A tryptophan on a β-strand is the landmark of this site on a bacterial DUF4031 domain-containing protein. Around it lie hydrophobic helix side chains and several charged residues, and the binder facing them is an antibody Fv. All structures and binding outcomes here come from computation, and none has been measured.

Target sequence: MAVYVDKPIWEQGGRLWCHLTADTAEELHAFATKLGLRRSRFQSKSARPWVDHYDIAEPKRGQAVALGAVEITLAQAGAQIARKREAARRGSGG

Starting design: VH: QVQLVQSGAEVRKPGASVKVSCKASGDSFTGYIYSWVRQAPGQGLEWMGSIFAAFDMTAYAQKFQGRVTITADESTSTAYMELSSLRSEDTAIYYCARGDVDILFLESWGKGTLVTVSS VL: DIQMTQSPSTLSASIGDRVTITCRASEGIHSALAWYQQKPGKAPKLLIYKYSTSLSGAPSRFSGSGSGTDFTLTISSLQPDDFATYYCQQGKNNPMTFGGGTKLEIK

Structure prediction before any mutation:
Amino acid sequence: MAVYVDKPIWEQGGRLWCHLTADTAEELHAFATKLGLRRSRFQSKSARPWVDHYDIAEPKRGQAVALGAVEITLAQAGAQIARKREAARRGSGG
Amino acid sequence: QVQLVQSGAEVRKPGASVKVSCKASGDSFTGYIYSWVRQAPGQGLEWMGSIFAAFDMTAYAQKFQGRVTITADESTSTAYMELSSLRSEDTAIYYCARGDVDILFLESWGKGTLVTVSS
Amino acid sequence: DIQMTQSPSTLSASIGDRVTITCRASEGIHSALAWYQQKPGKAPKLLIYKYSTSLSGAPSRFSGSGSGTDFTLTISSLQPDDFATYYCQQGKNNPMTFGGGTKLEIK
Repeated sequence: MAVYVDKPIWEQGGRLWCHLTADTAEELHAFATKLGLRRSRFQSKSARPWVDHYDIAEPKRGQAVALGAVEITLAQAGAQIARKREAARRGSGG
Repeated sequence: QVQLVQSGAEVRKPGASVKVSCKASGDSFTGYIYSWVRQAPGQGLEWMGSIFAAFDMTAYAQKFQGRVTITADESTSTAYMELSSLRSEDTAIYYCARGDVDILFLESWGKGTLVTVSS
Repeated sequence: DIQMTQSPSTLSASIGDRVTITCRASEGIHSALAWYQQKPGKAPKLLIYKYSTSLSGAPSRFSGSGSGTDFTLTISSLQPDDFATYYCQQGKNNPMTFGGGTKLEIK
């Protein structure tokens, strides 16, 4: 059970953005609440729940790490998404 | 080991559009950033834009803003780059590439797609 | 945007020579620099990332050094296969940017 932040490389509005993700939706929203993120900042694609996330930048990213979010690489983010997609497929094809 | 397989050479007239594809084969597509880099004859490398399809996030070089659209289709493991309002100076080889060990260091490259814009 | 200034634009050298190519970033990029080799008609090939880490399979005669804004690619003993164009690239953030290239030619 973990919450993750990836590399803050996406420039928008003068800030560098990254993604806050988690193993489950419950963990993600609970952690986002602890960060003071509004639920309206949640990003979701209805057919692809394995990509659910919040977009965050500093200082929220630093706060997330301080609260226990795991910093991950792109390869690790890809592995996380693949695990979630596989789990969703087993549940639906089951 | 991913292989990035690009669509074939294209010829277009000025003012037209072109859409180039880049299929990830032999490895996972998801969770990576795909970048488009072009090279005009005798010139250097020029980044056009990137997509992180998993999070619906794109970035474009300012030079191409408004003319380039980068998309991805996870179901076919394919990234696309579409360049509109073509000019003769858009004649170039268009590469797709991705980083495997870090998102901004381009370890894997397609072979390139020659796009020729001529009257 | 972080601009990458690469020099020289053309370098003439002989087999066995030690050559250096430099790259300067317009602002600090820490260690986020890569070097690519490109031969005519081929895609670029990543040699070095994080300024000094060699990609698996890169010849040991290639080394990278530097930090912050100033970076160097060194080829310790030039071989026939090394005559190519070399590009640096910053990987700190988007937009990623490339140096203008250094064409390494046989003297």

Numbering runs sequentially along each chain. H: marks the antibody's heavy chain and L: its light chain, while residues without a prefix, such as that tryptophan, W10, are the target's. Each candidate is made from and compared with the current lead, initially the starting design.

What happens with H:D100E, H:D102E, L:N93T and L:N94D together? H:D100 grazes A75, H:D102 forms a salt bridge with K7, L:N93 rests on L16, and L:N94 shares a backbone hydrogen bond with I9.

Prediction: The set is predicted to diminish binding and is dropped. No reliable pose emerges, so contacts cannot explain why.

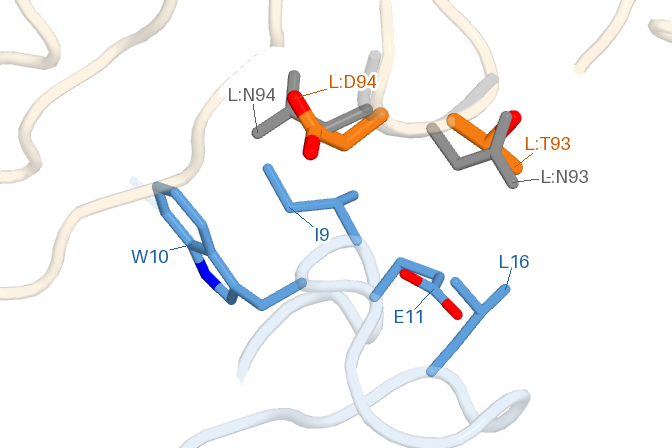
L:N94D and L:N93T near I9, W10, E11 and L16, with old side chains gray, new ones orange and target residues blue. Dashes in these pictures mark polar contacts in a single prediction; the text goes by what most predictions agree on, which may be fewer bonds.

How about L:K92L with L:N94F? L:K92 only brushes I9, whose backbone pairs with L:N94.

Prediction: Binding is expected to stay about level, so the starting design remains. L:L92 makes no lasting contact, and L:F94 lies against I9 and W10 in place of the backbone bond, perhaps an even trade.

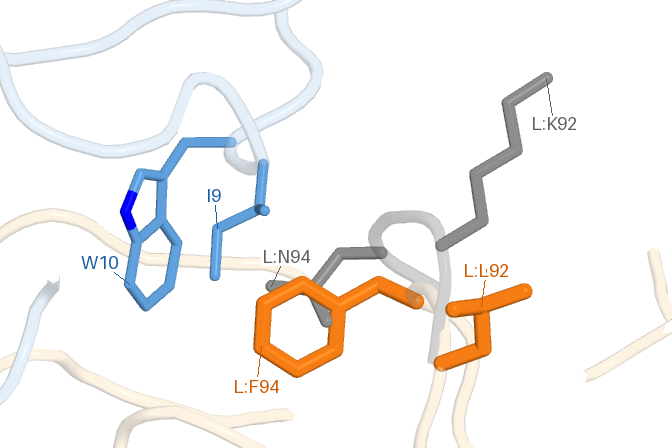
L:N94F and L:K92L beside I9 and W10.

What if L:N94F comes with L:N93H, H:F52Y and H:M57E? The light-chain asparagines meet I9 and L16. In CDR-H2, H:F52 and H:M57 both touch W10 and H19, and H:F52 also reaches L74.

Prediction: This candidate is predicted to boost binding and becomes the current lead. H:Y52 adds hydrogen bonds to the helix backbone at L74 and G78, and H:E57 bonds to H19, despite nearby D55. L:H93 covers I9 and L16, while L:F94 meets I9 and W10 with the backbone bond intact. H:I33 leaves W10. Adding polar bonds while keeping most packing probably helps, though the credit is shared.

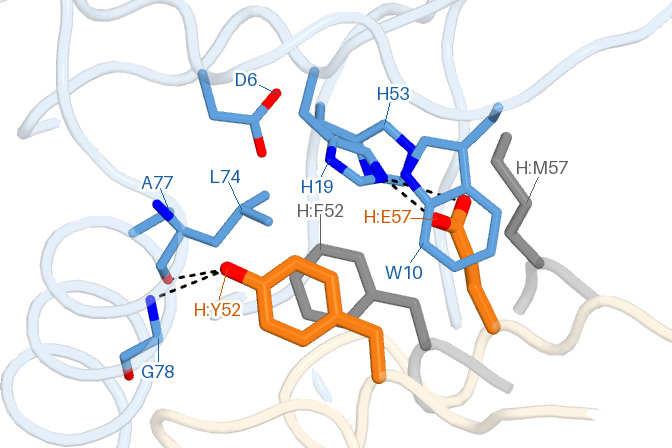
H:F52Y and H:M57E among W10, H19, L74 and G78.

Where do H:Y52E and L:H93Y take us? The tyrosine spans W10, H19, L74 and G78, and the histidine sits on I9 and L16.

Prediction: The pair is predicted to diminish binding and is set aside. L:Y93 keeps the same partners, and H:F55 gains a backbone bond to K45. H:E52, however, holds only W10 and brings its negative charge near D6, a likely source of repulsion.

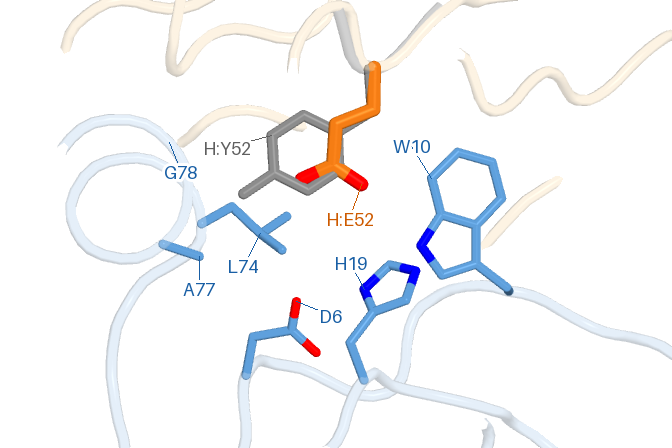
H:Y52E near D6, W10, H19 and L74.

What follows from H:D102R and L:K92Y? In the current lead, H:D102 just reaches K7, and L:K92 skims I9 and L16.

Prediction: They are predicted to diminish binding sharply, and neither is kept. Arginine could repel K7, but without a trustworthy pose that is conjecture.

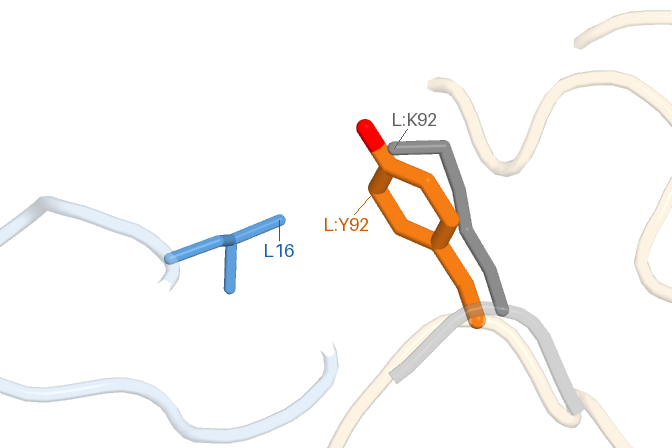
L:K92Y beside L16.

What if two rings turn aliphatic, through H:Y52I and H:F55V? H:Y52 bonds to the helix backbone, and H:F55 lies against H19, T21, H53 and I81.

Prediction: Computed binding hardly moves, and the current lead stands. The pose shifts, leaving H:I52 on W10 and H:V55 on A77 and I81. H:V101 now meets L74 and A75, and H:D56 gains a backbone bond to K45, which may offset the lost ring contacts.

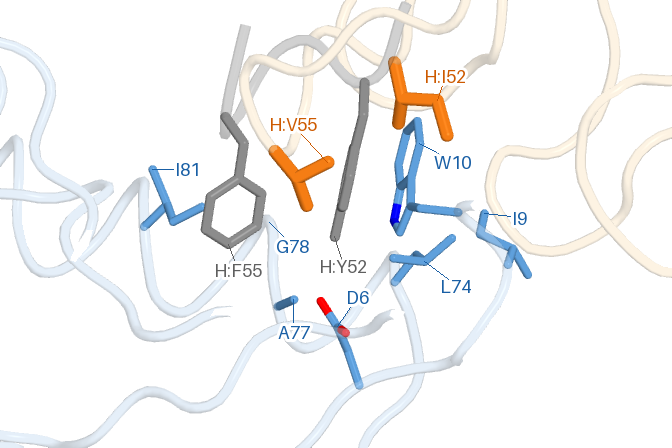
H:F55V and H:Y52I near W10, A77 and I81.

How do H:T30S, H:F55T, H:D56N and H:T58P fare? H:T30 grazes G78, A82 and R85, H:F55 contacts H19, T21, H53 and I81, H:D56 pairs with K45, and H:T58 brushes W10.

Prediction: Rejected, this set is predicted to diminish binding greatly. H:S30 loses touch, H:P58 still brushes W10, and H:T55 and H:N56 make only glancing contacts. Losing both hydrophobic packing and the salt bridge probably outweighs new CDR-H3 contacts with K7, L74 and A75.

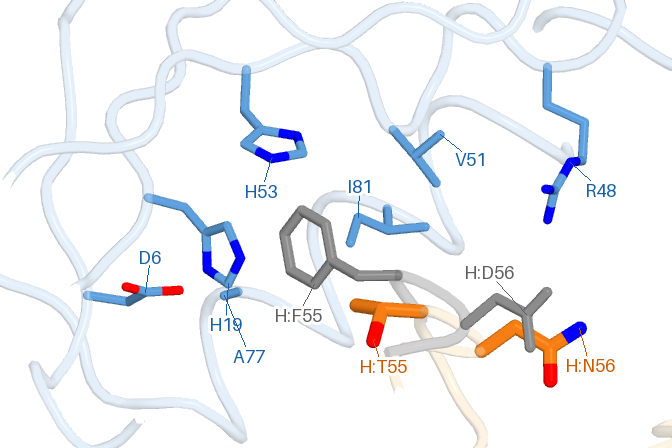
H:F55T and H:D56N near R48, H53 and I81.

What about H:F55I with H:V101P? The phenylalanine rests on H19, T21, H53 and I81, while the valine, in CDR-H3, has no steady partner.

Prediction: The pair is predicted to boost binding greatly and becomes the current lead. H:I55 fits against W10, A77 and I81, and H:P101 against L74 and A75. Neighboring H:D102 gains hydrogen bonds with K7 and the L74 backbone, although H:Y52 lets go of W10 and G78, and H:A54 of I81. Proline may hold the loop in a suitable shape, but its share cannot be separated from isoleucine's.

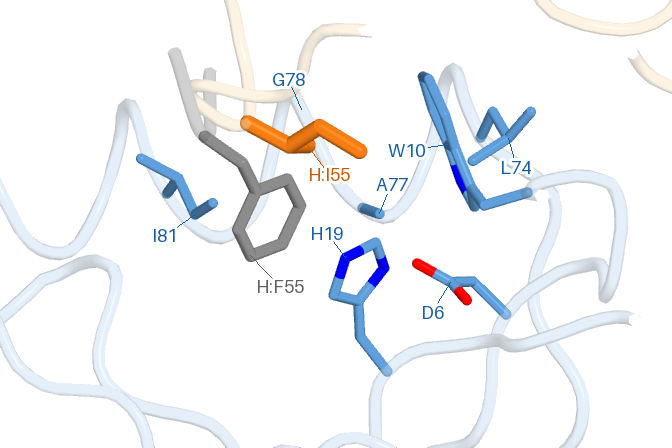
H:F55I among W10, A77 and I81.

What comes of H:A54I, H:E57K, L:A32D and L:H93R? H:A54 skims G78 and I81, H:E57 touches W10 and bonds to H19, L:A32 has no steady partner, and L:H93 covers I9 and L16.

Prediction: Together they are predicted to diminish binding, so none is adopted. H:I54 nestles against G78, I81 and A82, L:R93 forms a salt bridge with E11, and L:D32 stays out of contact. But H:K57 lacks the H19 bond and H:I55 leaves W10 and A77, losses that may outweigh the gains.

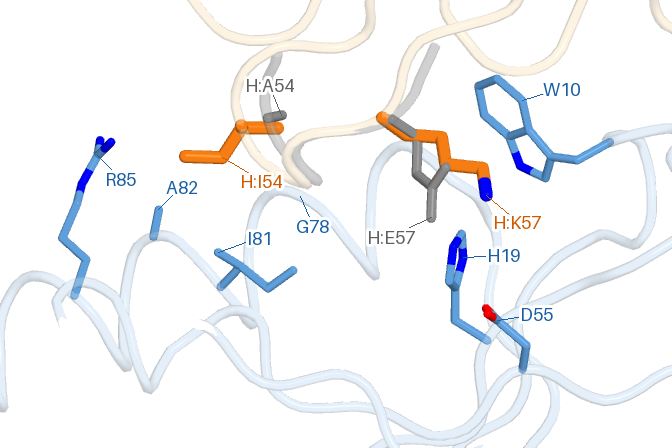
H:E57K and H:A54I near H19, D55, I81 and A82.

How does CDR-L3 respond to L:F94G and L:P95L? L:F94 lies on I9 and W10 and bonds to the I9 backbone, while L:P95 grazes E11.

Prediction: They are predicted to diminish binding steeply and are discarded. L:G94 keeps only the backbone bond, L:L95 meets E11, and L:H93 slips off I9. Removing the ring and the proline probably leaves a looser loop that covers the target less well.

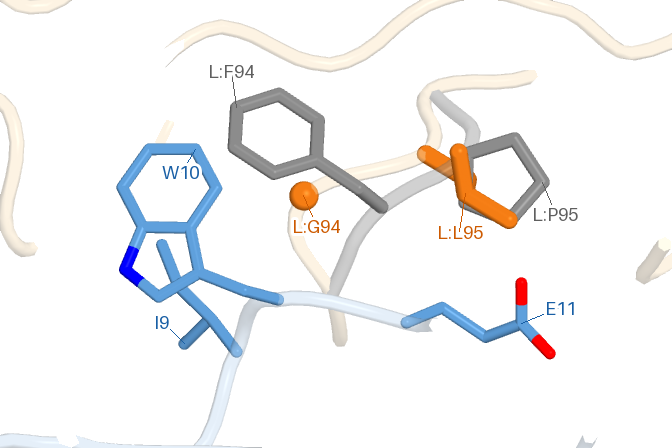
L:F94G and L:P95L beside I9, W10 and E11.

What do H:Y52P, H:I55L, H:D56Q and H:P101A bring? H:Y52 bonds to L74, H:I55 touches W10, A77 and I81, H:D56 pairs with K45 and R48, and H:P101 rests on L74 and A75.

Prediction: This candidate is predicted to diminish binding severely and goes no further. H:P52 holds only W10, H:L55 only A77 and H:A101 only L74, while neutral H:Q56 has no salt bridges. Several anchors go at once, so no single change takes the blame.

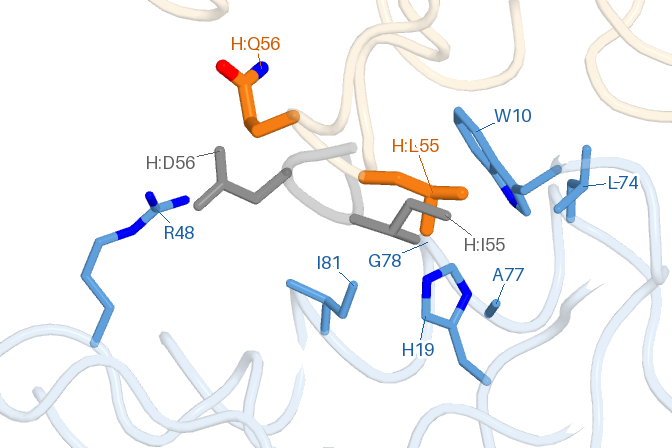
H:I55L and H:D56Q near R48, A77 and I81.

And H:I55V with H:L104M? The isoleucine reaches W10, A77 and I81, and the leucine sits against I9.

Prediction: These conservative changes are predicted to diminish binding markedly and are not kept. H:V55 misses W10, H:M104 merely brushes I9, and H:P101 leaves A75. Thinner packing is plausible, though valine appeared earlier without a net penalty, so it may not be the culprit.

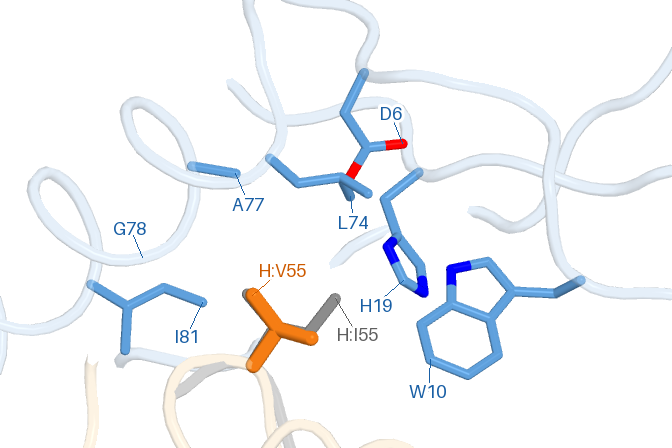
H:I55V near W10, A77 and I81.

What results from H:Y52S, H:A54V, H:E57D and H:L104Y? H:Y52 bonds to L74, H:A54 skims G78 and I81, H:E57 bonds to H19, and H:L104 touches I9.

Prediction: The combination is predicted to diminish binding heavily, leaving the current lead in place. Its pose is too uncertain to reveal a cause.

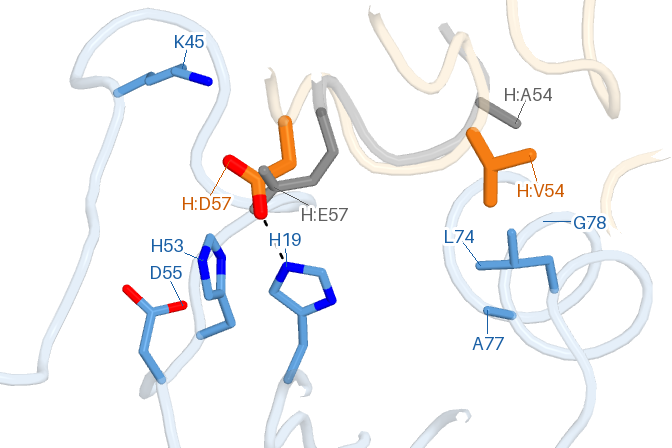
H:E57D and H:A54V near H19, D55 and G78.

What if side chains shrink, with H:A54G and H:D102A? H:A54 lightly touches G78 and I81. H:D102 pairs with K7, rests on T73 and L74, and bonds to the backbone of L74 and A75.

Prediction: Shrinking both is predicted to diminish binding substantially, and the candidate is dropped. The pose shifts, H:G54 makes a backbone bond to R48, and H:Y52 leaves L74. H:A102 keeps T73 and its backbone bond to K7 but loses the salt bridge and helix bonds, suggesting that the carboxylate is an anchor.

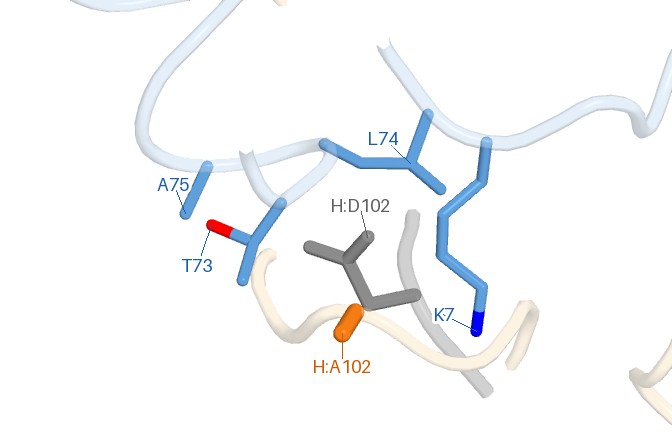
H:D102A beside K7, T73, L74 and A75.

How do two lysines fare, from H:E57K and L:P95K? H:E57 bonds to H19 close to D55, and L:P95 grazes E11.

Prediction: The lysines are predicted to diminish binding and are left behind. Neither forms a salt bridge. H:K57 still touches W10 and H19 without the hydrogen bond, L:K95 finds no partner, and neighboring packing on W10 and I9 slips. The H19 bond may matter more than avoiding D55's like charge.

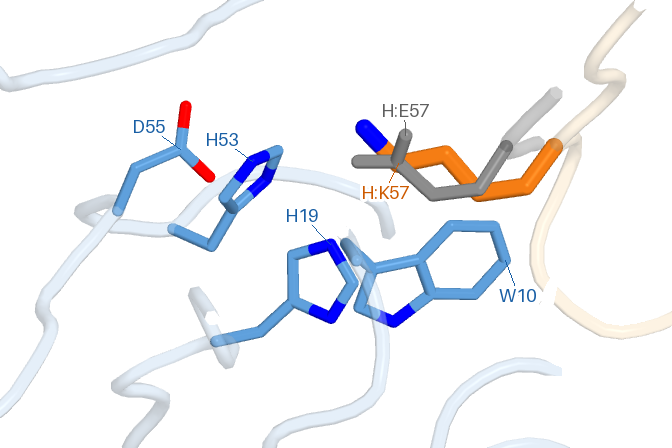
H:E57K near W10, H19 and D55.

What about H:I55M and H:I103L? H:I55 contacts W10, A77 and I81, whereas H:I103 now has no steady partner.

Prediction: Modelled binding is essentially unchanged, and the current lead stays. H:M55 trades W10 for H19 while holding A77 and I81, probably a comparable hydrophobic fit. H:L103 remains out of contact.

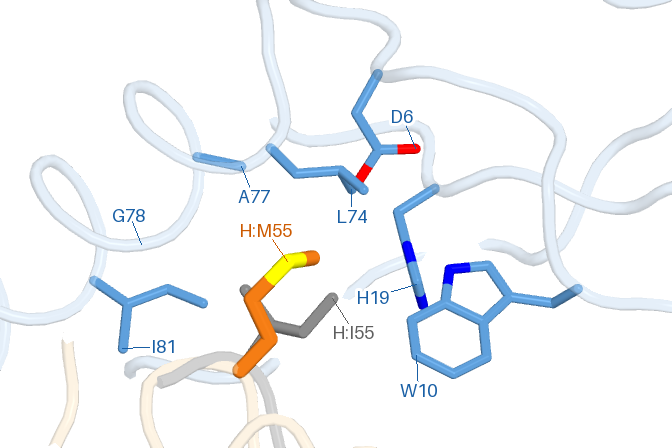
H:I55M among W10, H19, A77 and I81.

What happens when H:A53D accompanies H:A54I? H:A53 has no steady contact, and H:A54 only skims G78 and I81.

Prediction: They are predicted to boost binding, giving a new current lead. H:I54 covers G78, I81 and A82, though H:I55 leaves W10 and A77. Since H:D53 has no partner, fuller helix packing is the likelier reason. Yet H:A54I also appeared in a losing candidate, so its company seems to matter.

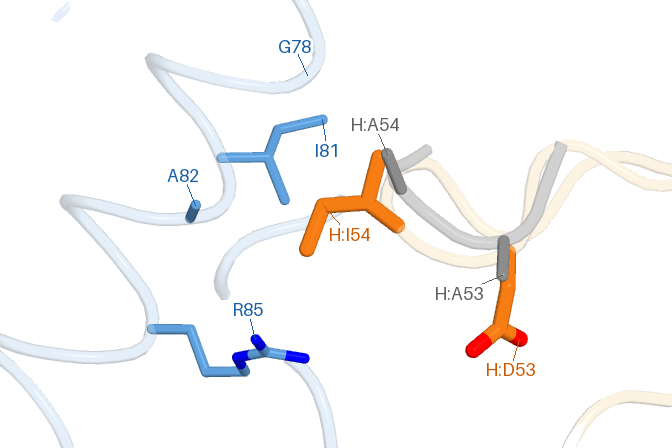
H:A54I and H:A53D beside G78, I81 and A82.

How do H:I55K and L:F94L compare? H:I55 now rests on I81, and L:F94 on I9 and W10.

Prediction: The pair is predicted to diminish binding strongly and is rejected. H:K55 forms a salt bridge with D6 and touches H19, L74 and I81. L:L94 keeps W10 and the backbone bond but no longer packs against I9. Burying a charge may cost more than the bridge repays, and the missing ring may contribute.

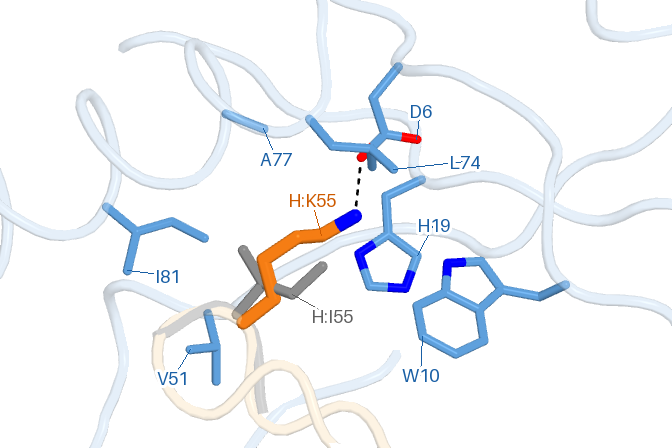
H:I55K near D6, H19, L74 and I81.

The best design overall carries H:F52Y, H:A53D, H:A54I, H:F55I, H:M57E, H:V101P, L:N93H and L:N94F. It is predicted to bind far better than the start, with a confidently modelled interface.

Final design: VH: QVQLVQSGAEVRKPGASVKVSCKASGDSFTGYIYSWVRQAPGQGLEWMGSIYDIIDETAYAQKFQGRVTITADESTSTAYMELSSLRSEDTAIYYCARGDPDILFLESWGKGTLVTVSS VL: DIQMTQSPSTLSASIGDRVTITCRASEGIHSALAWYQQKPGKAPKLLIYKYSTSLSGAPSRFSGSGSGTDFTLTISSLQPDDFATYYCQQGKHFPMTFGGGTKLEIK

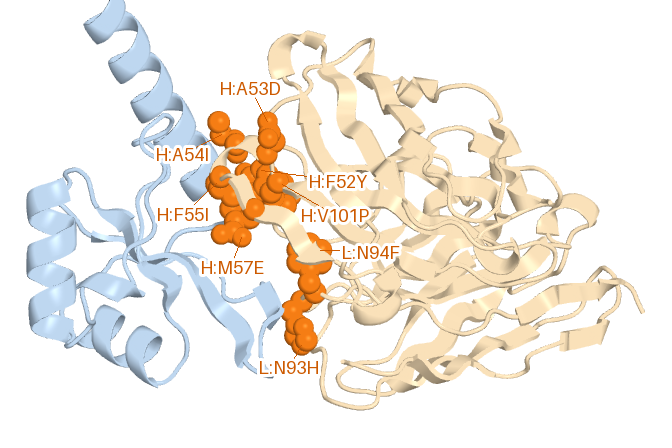
The whole final complex, with the target pale blue, the binder pale orange and side chains that differ from the start as orange spheres.

So what does this target want? The predictions favor hydrophobic cover on the helix from L74 to A82, through H:P101, H:I54 and H:I55, with methionine tolerated at H:55. Around I9, W10 and L16, they favor L:H93, L:F94 and H:L104, along with the backbone bond from L:94 to I9. Polar anchors complete the interface: H:Y52 bonds to the L74 backbone, H:E57 to H19, and H:D102 to K7 and the helix backbone, while H:D56 pairs with K45 and R48.

The predictions argue against removing those acids, putting an acid at H:52, placing lysine or threonine at H:55, or giving up L:F94 and L:P95. Because every candidate combines changes, each preference is an inference, and a new salt bridge alone does not ensure better predicted binding.